The target is the flagellar FliJ protein from Granulicella sibirica, shown here as a sequence that may be only one domain of it.

Target sequence: MKARRIGSLKRIANLYDAVEQMRSISLKQASEALSQAENALSVQRAIAAAARDAGREAIAAGDRAEWMLITTQATVATSRMNKVEGLRVARTTSRDAALTEFLESRVKTEQIEQLVDAMRQQAEAAEMRRTQAEADDRYLARMRWRMVRDVR

Starting minibinder, 87 residues: MSKEEFKKILKKMLKGFIEVLKDLIKSDDEDKEEIKEPLREAFIALLKIAKEGGFDDLVEIVSDALKFLDNDDDDDDFLDELIKKIK

Folding the sequences together gives this model.
């Protein structure tokens, strides 16, 4: 009975370990997606900064046609940067949710593993007590047999 | 990891959960009640993951397994049919 129950709980612990691994994979995927959005945002910020620098140079040189072109490019770069920022925020939310789910599953896996270990230790202790009691009974039976023989 | 690779891993996990469910219906009542809730939690976690992935076929199968578990059904042939639905 206890051995079958320990085996069933160990099977459940293996299933919880598999769920934890799946949550880890989901977290890794969400983290990679966030990193991609962060890299894209860094690129878009650099493009917007370069457009602003080019605009200042055009103003300093008195080149009104070039300044108008670069101002348009800076406006487009800012719009793209804002869209990528929105994507980064959404992917941050997804990564945080995946992290929470992973941490919760890890706690559950640890709890089940501790229960299995505790039950195994109890079963081992009970077996040791039973084995000792059987040895004690055989010793006492041998002592009783000797006493009967020795009386006469 | 591709969406197809992720689905393959979920299928393997789902088959394993259903095999534990098959073992559960053969257990005596004391063991059944102790194992039932952890197994239910595992199916609920898998259901959430399958929904997040958009795998409607797996969502249906996990939902059927949860109903089976909650109703204390003992029809082993039904569980075999669920496993067959998981390619």
């Amino acid at each position: 009975m206890k051995a079958r129950r320990i085996g069933s709980l160990k099977r459940i612990a293996n299933l919880y370990d598999a769920v934890e691994q799946m949550r880890s994979i989901s977290l890794k995927q969400a983290s990679e997606a966030l990193s991609q959005a962060e890299n894209a945002l860094s690129v878009q910020r650099a493009i917007a900064a370069a457009a602003r620098d080019a605009g200042r140079e055009a103003i300093a040189a008195g080149d009104r046609a070039e300044w108008m072109l670069i101002t348009t490019q800076a406006t487009v770069a800012t719009s793209r940067m804002n869209k990528v920022e929105g994507l980064r925020v959404a992917r941050t939310t997804s990564r945080d949710a995946a992290l929470t789910e992973f941490l919760e599953s890890r706690v559950k896996t640890e709890q089940i593993e501790q229960l299995v270990d505790a039950m195994r230790q109890q079963a081992e202790a009970a077996e040791m007590r039973r084995t000792q009691a059987e040895a004690d009974d055989r010793y006492l039976a041998r002592m009783r047999w000797r006493m009967v023989r020795d009386v006469r | 990891m591709s969406k197809e690779e992720f689905k393959k891993i979920l299928k393997k996990m789902l088959k394993g959960f259903i095999e534990v469910l098959k073992d559960l219906i053969k257990s005596d009542d004391e063991d059944k009640e102790e194992i039932k809730e952890p197994l239910r939690e595992a199916f609920i976690a898998l259901l959430k993951i399958a929904k997040e992935g958009g795998f409607d076929d797996l969502v249906e199968i996990v939902s059927d397994a949860l109903k089976f578990l909650d109703n204390d059904d003992d029809d082993d042939d039904f569980l075999d049919e669920l496993i067959k639905k998981i390619k």

Every structure and every outcome below is a computer prediction, with no experiment behind it.

Problem: The starting design is the first parent. The edits E34M and L46F both fall on the binder's second helix, one replacing a charged side chain with a nonpolar one, the other a nonpolar chain with an aromatic ring. What does this mutant do to predicted binding?

Solution: It is a far better predicted binder, and it becomes the parent. Glu34 packs on the target's Arg5 and forms a salt bridge with it; Met34 gives that up and packs on the target's Ser8, Leu9 and Ile12. Leu46 has no steady contact, while Phe46 packs on the target's Met22. Both new side chains probably gain by burying nonpolar surface, but the pair is tested together, so neither earns the credit alone.

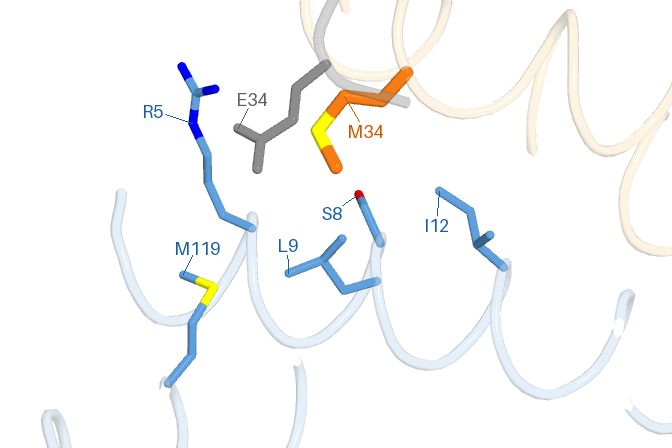
Close-up of E34M, with the old side chain in gray, the new one in orange and the target's Arg5, Ser8, Leu9, Ile12 and Met119 in blue. Throughout, dashed lines are the polar contacts of just the one model drawn; only those that persist from model to model count as bonds in the text.

Problem: F17E puts a negative charge on the first helix in place of an aromatic ring, and A42I enlarges a small side chain on the second. How does the mutant compare with the parent?

Solution: Predicted binding is much reduced, so the parent stays. Phe17 packs on the target's Leu15, Ala18 and Met22, whereas Glu17 only grazes Leu15 and Ala18. Ile42 does gain packing on Leu15, Ala18 and Val19, yet the pose shifts and the binder's Met1 and Leu10 lose contacts. A charge suits this nonpolar patch badly, which may be part of the reason, though the edits are not separated.

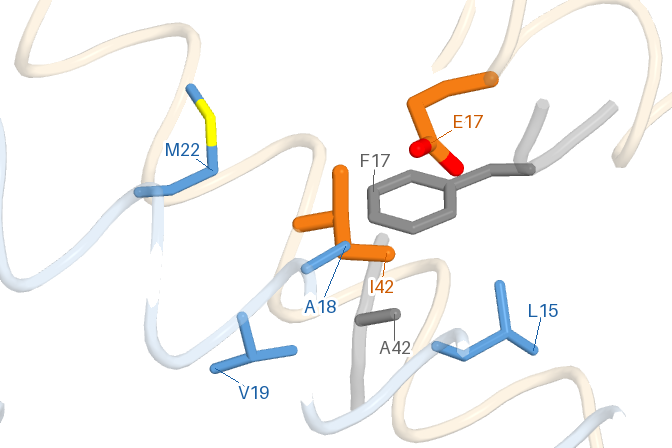
Close-up of F17E and A42I beside the target's Leu15, Ala18, Val19 and Met22.

Problem: Three edits now come together: L10F on the first helix, with M34I and L39E on the second. Does the parent gain or lose?

Solution: This mutant is a far poorer predicted binder and is set aside. Phe10 still packs on the target's Met22, as Leu10 does. Ile34 packs on Arg5 instead of Ser8, Leu9 and Ile12, and Glu39 loses the packing on Leu15, only brushing Ile12. The pose shifts too. Placing a charge at position 39, among nonpolar target residues, is a plausible source of harm, but the trial cannot isolate it.

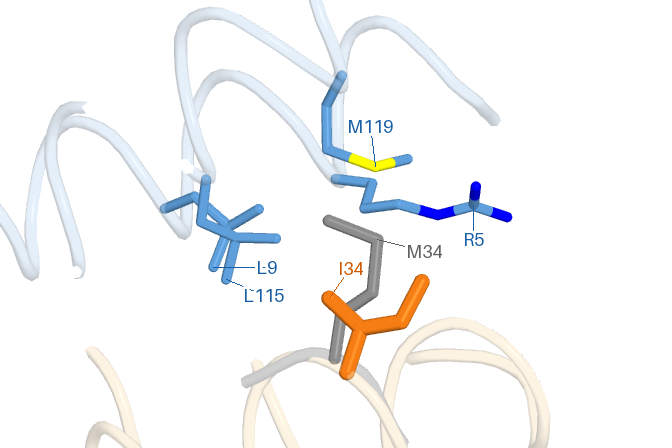
Close-up of M34I, the old binder laid onto the new pose, with the target's Arg5, Leu9, Leu115 and Met119.

Problem: L39A and I49A trim two nonpolar side chains on the second helix down to alanine. What is the expected effect?

Solution: The edits are expected to hurt, and the parent is kept. Leu39 packs on the target's Leu15; Ala39 merely grazes Ile12. Ile49 packs on Met22 and Arg23, and Ala49 keeps only Met22. The pose shifts, with the binder's Phe6 and Leu10 picking up contacts while Met1 and Met13 lose some. Smaller side chains probably bury less surface here, though which of the two matters more is unknown.

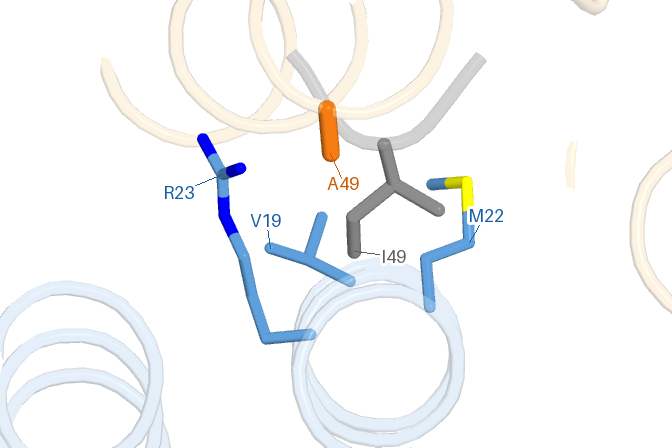
Close-up of I49A, the old binder laid onto the new pose, with the target's Val19, Met22 and Arg23.

Problem: M34W is a single edit that swaps a slim, flexible nonpolar side chain for a large aromatic one. Does more surface mean a better mutant?

Solution: No: predicted binding falls by a wide margin, and the parent remains. Trp34 packs on the target's Arg5 and Leu9, but the packing on Ser8 and Ile12 is gone. Nearby, the binder's Asp31 loses its hydrogen bond to Ser8, and its Lys48 comes close to Arg23, a like charge. The likely reason is size, since the bulky ring seems not to fit where methionine does.

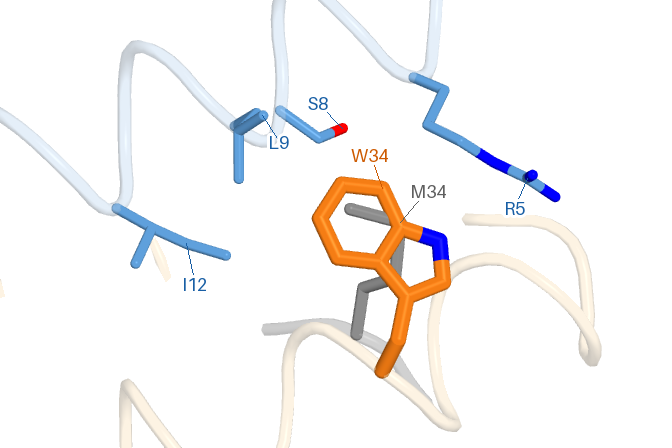
Close-up of M34W beside the target's Arg5, Ser8, Leu9 and Ile12.

Problem: E41D keeps the negative charge on the second helix but shortens the side chain that carries it. Is the charge enough?

Solution: Apparently not, as the mutant is a poorer predicted binder than the parent, which stands. Both Glu41 and Asp41 form a salt bridge with the target's Lys108. The one listed loss is elsewhere, where the binder's Met34 no longer packs on Ile12. The shorter reach of aspartate may strain the arrangement, but the contacts explain little of the drop.

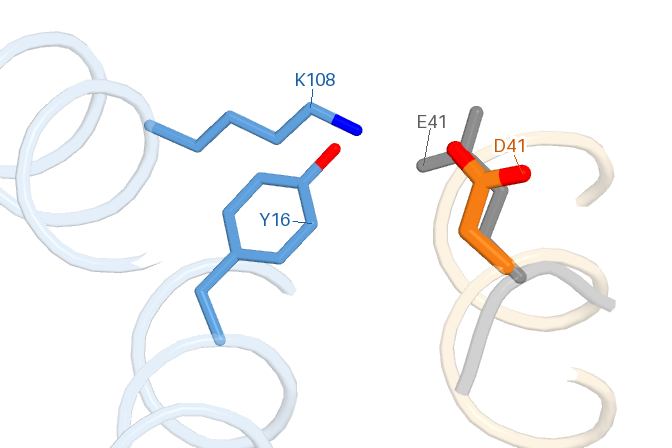
Close-up of E41D beside the target's Tyr16 and Lys108.

Problem: M34W returns, this time joined by A45Y, which places a second large aromatic ring on the same helix. Can the pair do what the single edit does not?

Solution: The pair is still expected to hurt, and the parent is unchanged. Trp34 now packs on the target's Arg5 and Met119. Tyr45 packs on Tyr16, Val19 and Lys108, where Ala45 packs on Val19 alone. The binder sits in a different pose, so extra contacts at one position do not amount to a better interface. Two bulky rings may be more than the parent's arrangement can hold.

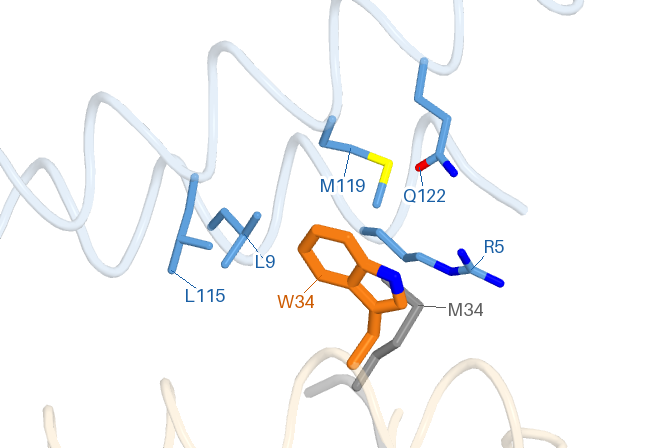
Close-up of M34W, the old binder laid onto the new pose, with the target's Arg5, Leu9, Leu115, Met119 and Gln122.

Problem: I49K replaces a nonpolar side chain on the second helix with a long, positively charged one. What happens to predicted binding?

Solution: It is improved, and this mutant becomes the parent. Ile49 packs on the target's Met22 and Arg23. Lys49 keeps Met22, leaves Arg23, and adds packing on Ser26 and a salt bridge with Glu101. As this is a single edit, the gain belongs to it, and the attraction between opposite charges is the likely reason. It comes even though the binder's Glu52 now lies near Glu101 and Phe17 loses Met22.

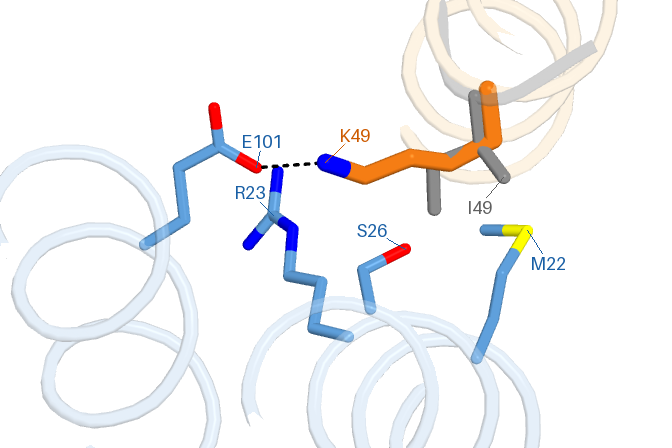
Close-up of I49K beside the target's Met22, Arg23, Ser26 and Glu101.

Problem: A45L enlarges a small nonpolar side chain on the second helix. Does the new parent have room for it?

Solution: The prediction says it does not, for this is a far poorer predicted binder, and the parent holds. Leu45 packs on the target's Val19, Met22 and Arg23, more than Ala45 does with Val19 alone. Meanwhile the binder's Lys48 loses its salt bridge with Glu101 and nears Arg23, and Lys49 no longer packs on Met22 or Ser26. The added bulk probably disturbs these neighbors.

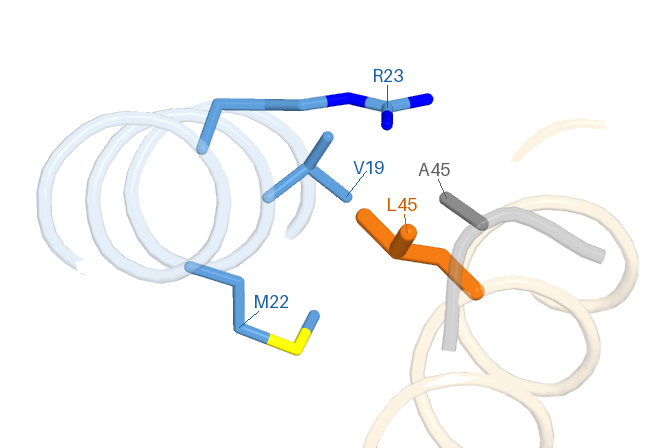
Close-up of A45L beside the target's Val19, Met22 and Arg23.

Problem: M1T changes the binder's first residue, while D28Q and D31S remove two negative charges, one in the loop between the helices and one at the start of the second helix. How does this mutant fare?

Solution: Predicted binding is severely reduced, and the parent stays. Met1 packs on the target's Ile25, but Thr1 has no steady contact. Asp28 and Asp31 both form salt bridges with Arg4; Gln28 touches nothing steadily, and Ser31 keeps only the hydrogen bond to Ser8. Losing both charges that face Arg4 is a likely contributor, though M1T may share the blame.

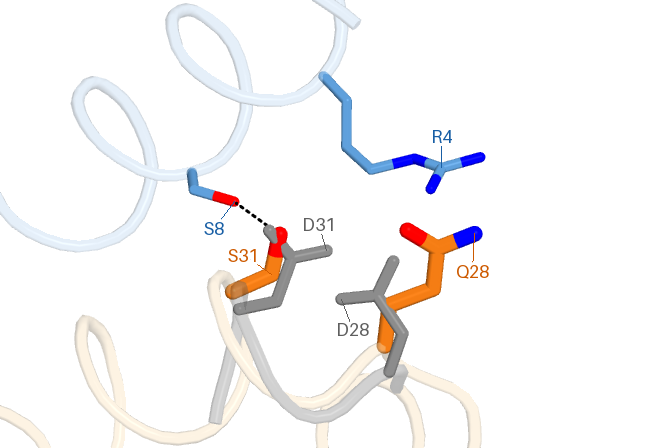
Close-up of D31S and D28Q beside the target's Arg4 and Ser8.

Problem: M13I changes the shape of a nonpolar side chain on the first helix, and S27G removes a small polar one from the loop. Do these edits matter?

Solution: Hardly, since predicted binding is about unchanged and the parent is retained. Met13 packs on the target's Gln21 and Met22, Ile13 on Ala18 and Met22. Ser27 only grazes Arg11, so Gly27 has little to lose. The binder's Glu30 gives up a salt bridge with Arg5, while Asp31 gains packing on Arg4. One nonpolar side chain seems to stand in for another at position 13.

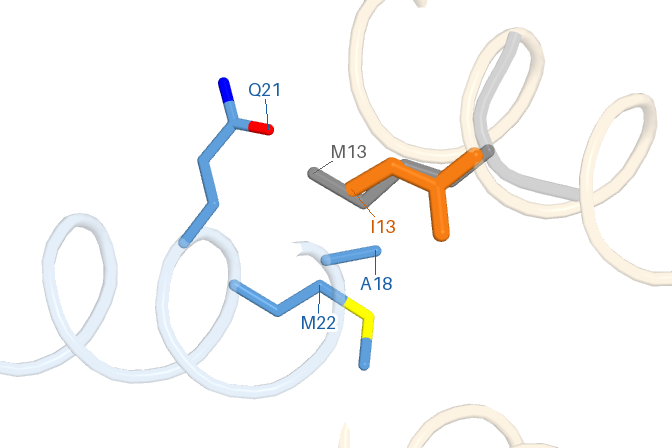
Close-up of M13I beside the target's Ala18, Gln21 and Met22.

Problem: D28K reverses a charge in the loop, while A42Q and K49Y alter the second helix. What becomes of the parent's interface?

Solution: The mutant is a far poorer predicted binder, and the parent is kept. The model settles on no reliable placement, so no new contacts can be read. In the parent, Asp28 pairs with the target's Arg4, Ala42 lightly touches Val19, and Lys49 packs on Met22 and Ser26 and pairs with Glu101. D28K would set a positive charge near Arg4, one possible cause among three edits.

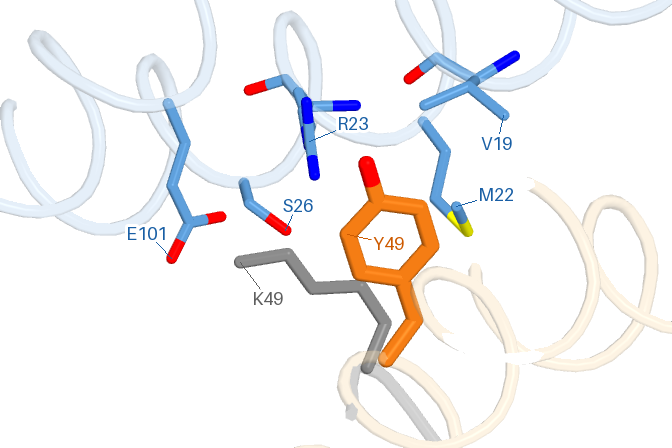
Close-up of K49Y, the mutant laid onto the earlier design's pose, with the target's Val19, Met22, Arg23, Ser26 and Glu101.

Problem: M34L is a lone edit exchanging one nonpolar side chain for another of similar size. Does position 34 notice?

Solution: Not much, as the mutant is predicted to bind about as well as the parent, which remains in place. Met34 packs on the target's Arg5, Leu9 and Ile12, while Leu34 lightly touches Arg5, Ser8 and Ile12. The contacts look weaker, yet the outcome does not follow them. Similar size and polarity may be why the swap is tolerated.

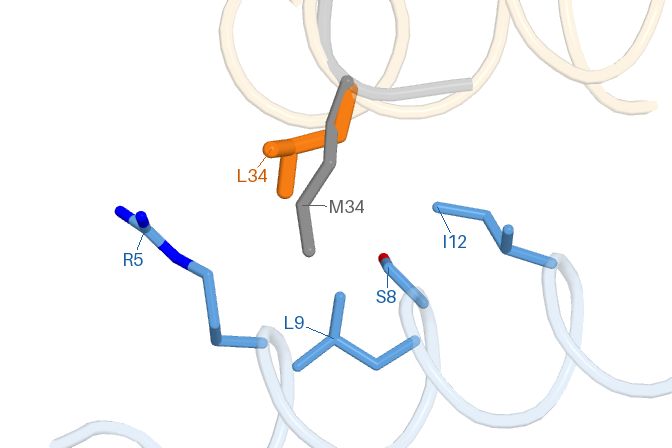
Close-up of M34L beside the target's Arg5, Ser8, Leu9 and Ile12.

Problem: A42L enlarges a small side chain, and K49E reverses a charge on the same helix. What should follow?

Solution: A large drop in predicted binding follows, and the parent stays. Again the model gives no trustworthy pose, so the new side chains' contacts are unknown. What the parent has at stake is Ala42's light touch on the target's Val19 and Lys49's salt bridge with Glu101. A glutamate at 49 would face a like charge there, a reasonable suspicion that A42L leaves unproven.

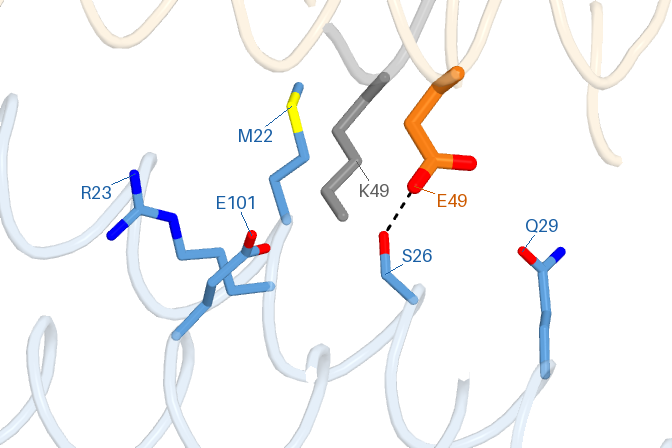
Close-up of K49E beside the target's Met22, Arg23, Ser26, Gln29 and Glu101.

Problem: M13E brings a charge to the first helix, A45D brings one to the second, and K49I takes one away. Is the exchange worthwhile?

Solution: The mutant is a poorer predicted binder, so the parent is not replaced. Glu13 packs on the target's Asn14 rather than Gln21 and Met22. Asp45 gains a hydrogen bond to Tyr16 and a salt bridge with Lys108, but Ile49 packs on Val19 and loses the link to Glu101. The pose is different, and the new polar contacts evidently do not make up for the change.

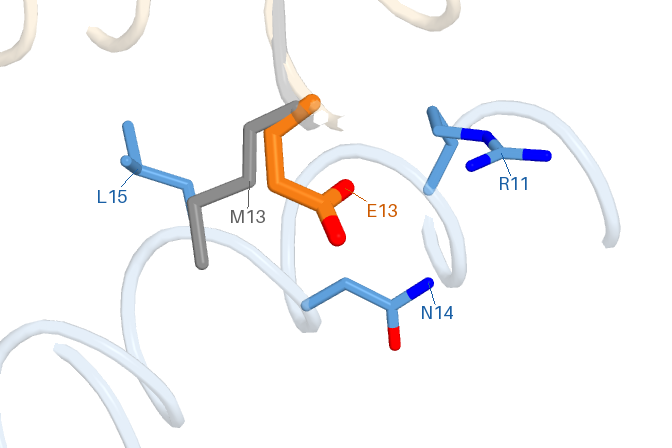
Close-up of M13E, the old binder laid onto the new pose, with the target's Arg11, Asn14 and Leu15.

Problem: M13I comes back, now with D23A on the first helix and G53N on the second. Does the new company change its result?

Solution: This mutant is a better predicted binder and becomes the parent. Ile13 packs on the target's Ala18 and Met22. Ala23 grazes Arg11 just as Asp23 does, and Asn53 lightly touches Gln29, where Gly53 has no steady contact. Lys49 loses its packing on Met22. These small changes do not clearly explain the gain, and no single edit can claim it.

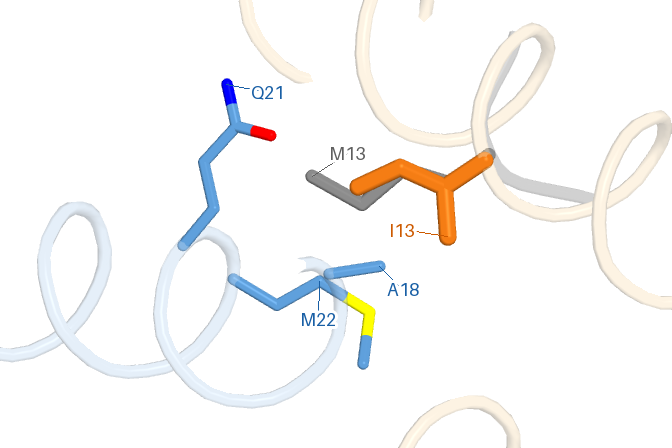
Close-up of M13I beside the target's Ala18, Gln21 and Met22.

That last mutant is the best design overall, and a far better predicted binder than the starting one.

Final design: MSKEEFKKILKKILKGFIEVLKALIKSDDEDKEMIKEPLREAFIAFLKKAKENGFDDLVEIVSDALKFLDNDDDDDDFLDELIKKIK

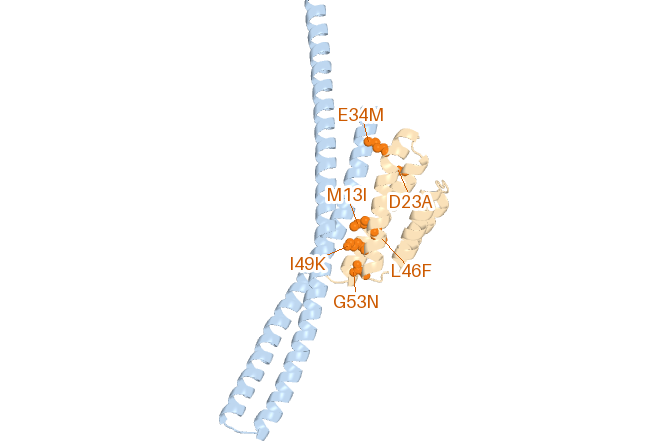
The whole final complex, with the target in pale blue, the binder in pale orange and the side chains that differ from the start as orange spheres.

What does this target want from a binder? The predictions favor a nonpolar face on the first helix, where Phe6, Ile9, Leu10, Ile13, Phe17 and Val20 meet a stretch of the target running from Arg11 to Ile25. Charges at 13 and 17 appear only in poorer mutants, though always alongside other edits.

On the second helix, position 34 favors a slim nonpolar side chain: methionine and leucine do about equally well, and tryptophan alone does far worse. Leucine at 39 looks worth keeping, while Phe46 arrives with a large shared gain. Position 45 should stay small, since leucine alone is very harmful. Larger side chains at 42 also appear only in much poorer mutants, never tested singly.

Charge works best at the edges. Lysine at 49, near the target's Glu101, is the clearest single gain, and glutamate at 41 is preferred to aspartate near Lys108. Asp28 and Asp31 seem worth keeping opposite Arg4, on joint evidence only. The thing to avoid is judging an edit by its own new contacts, because a side chain can gain packing while the interface around it is predicted to weaken.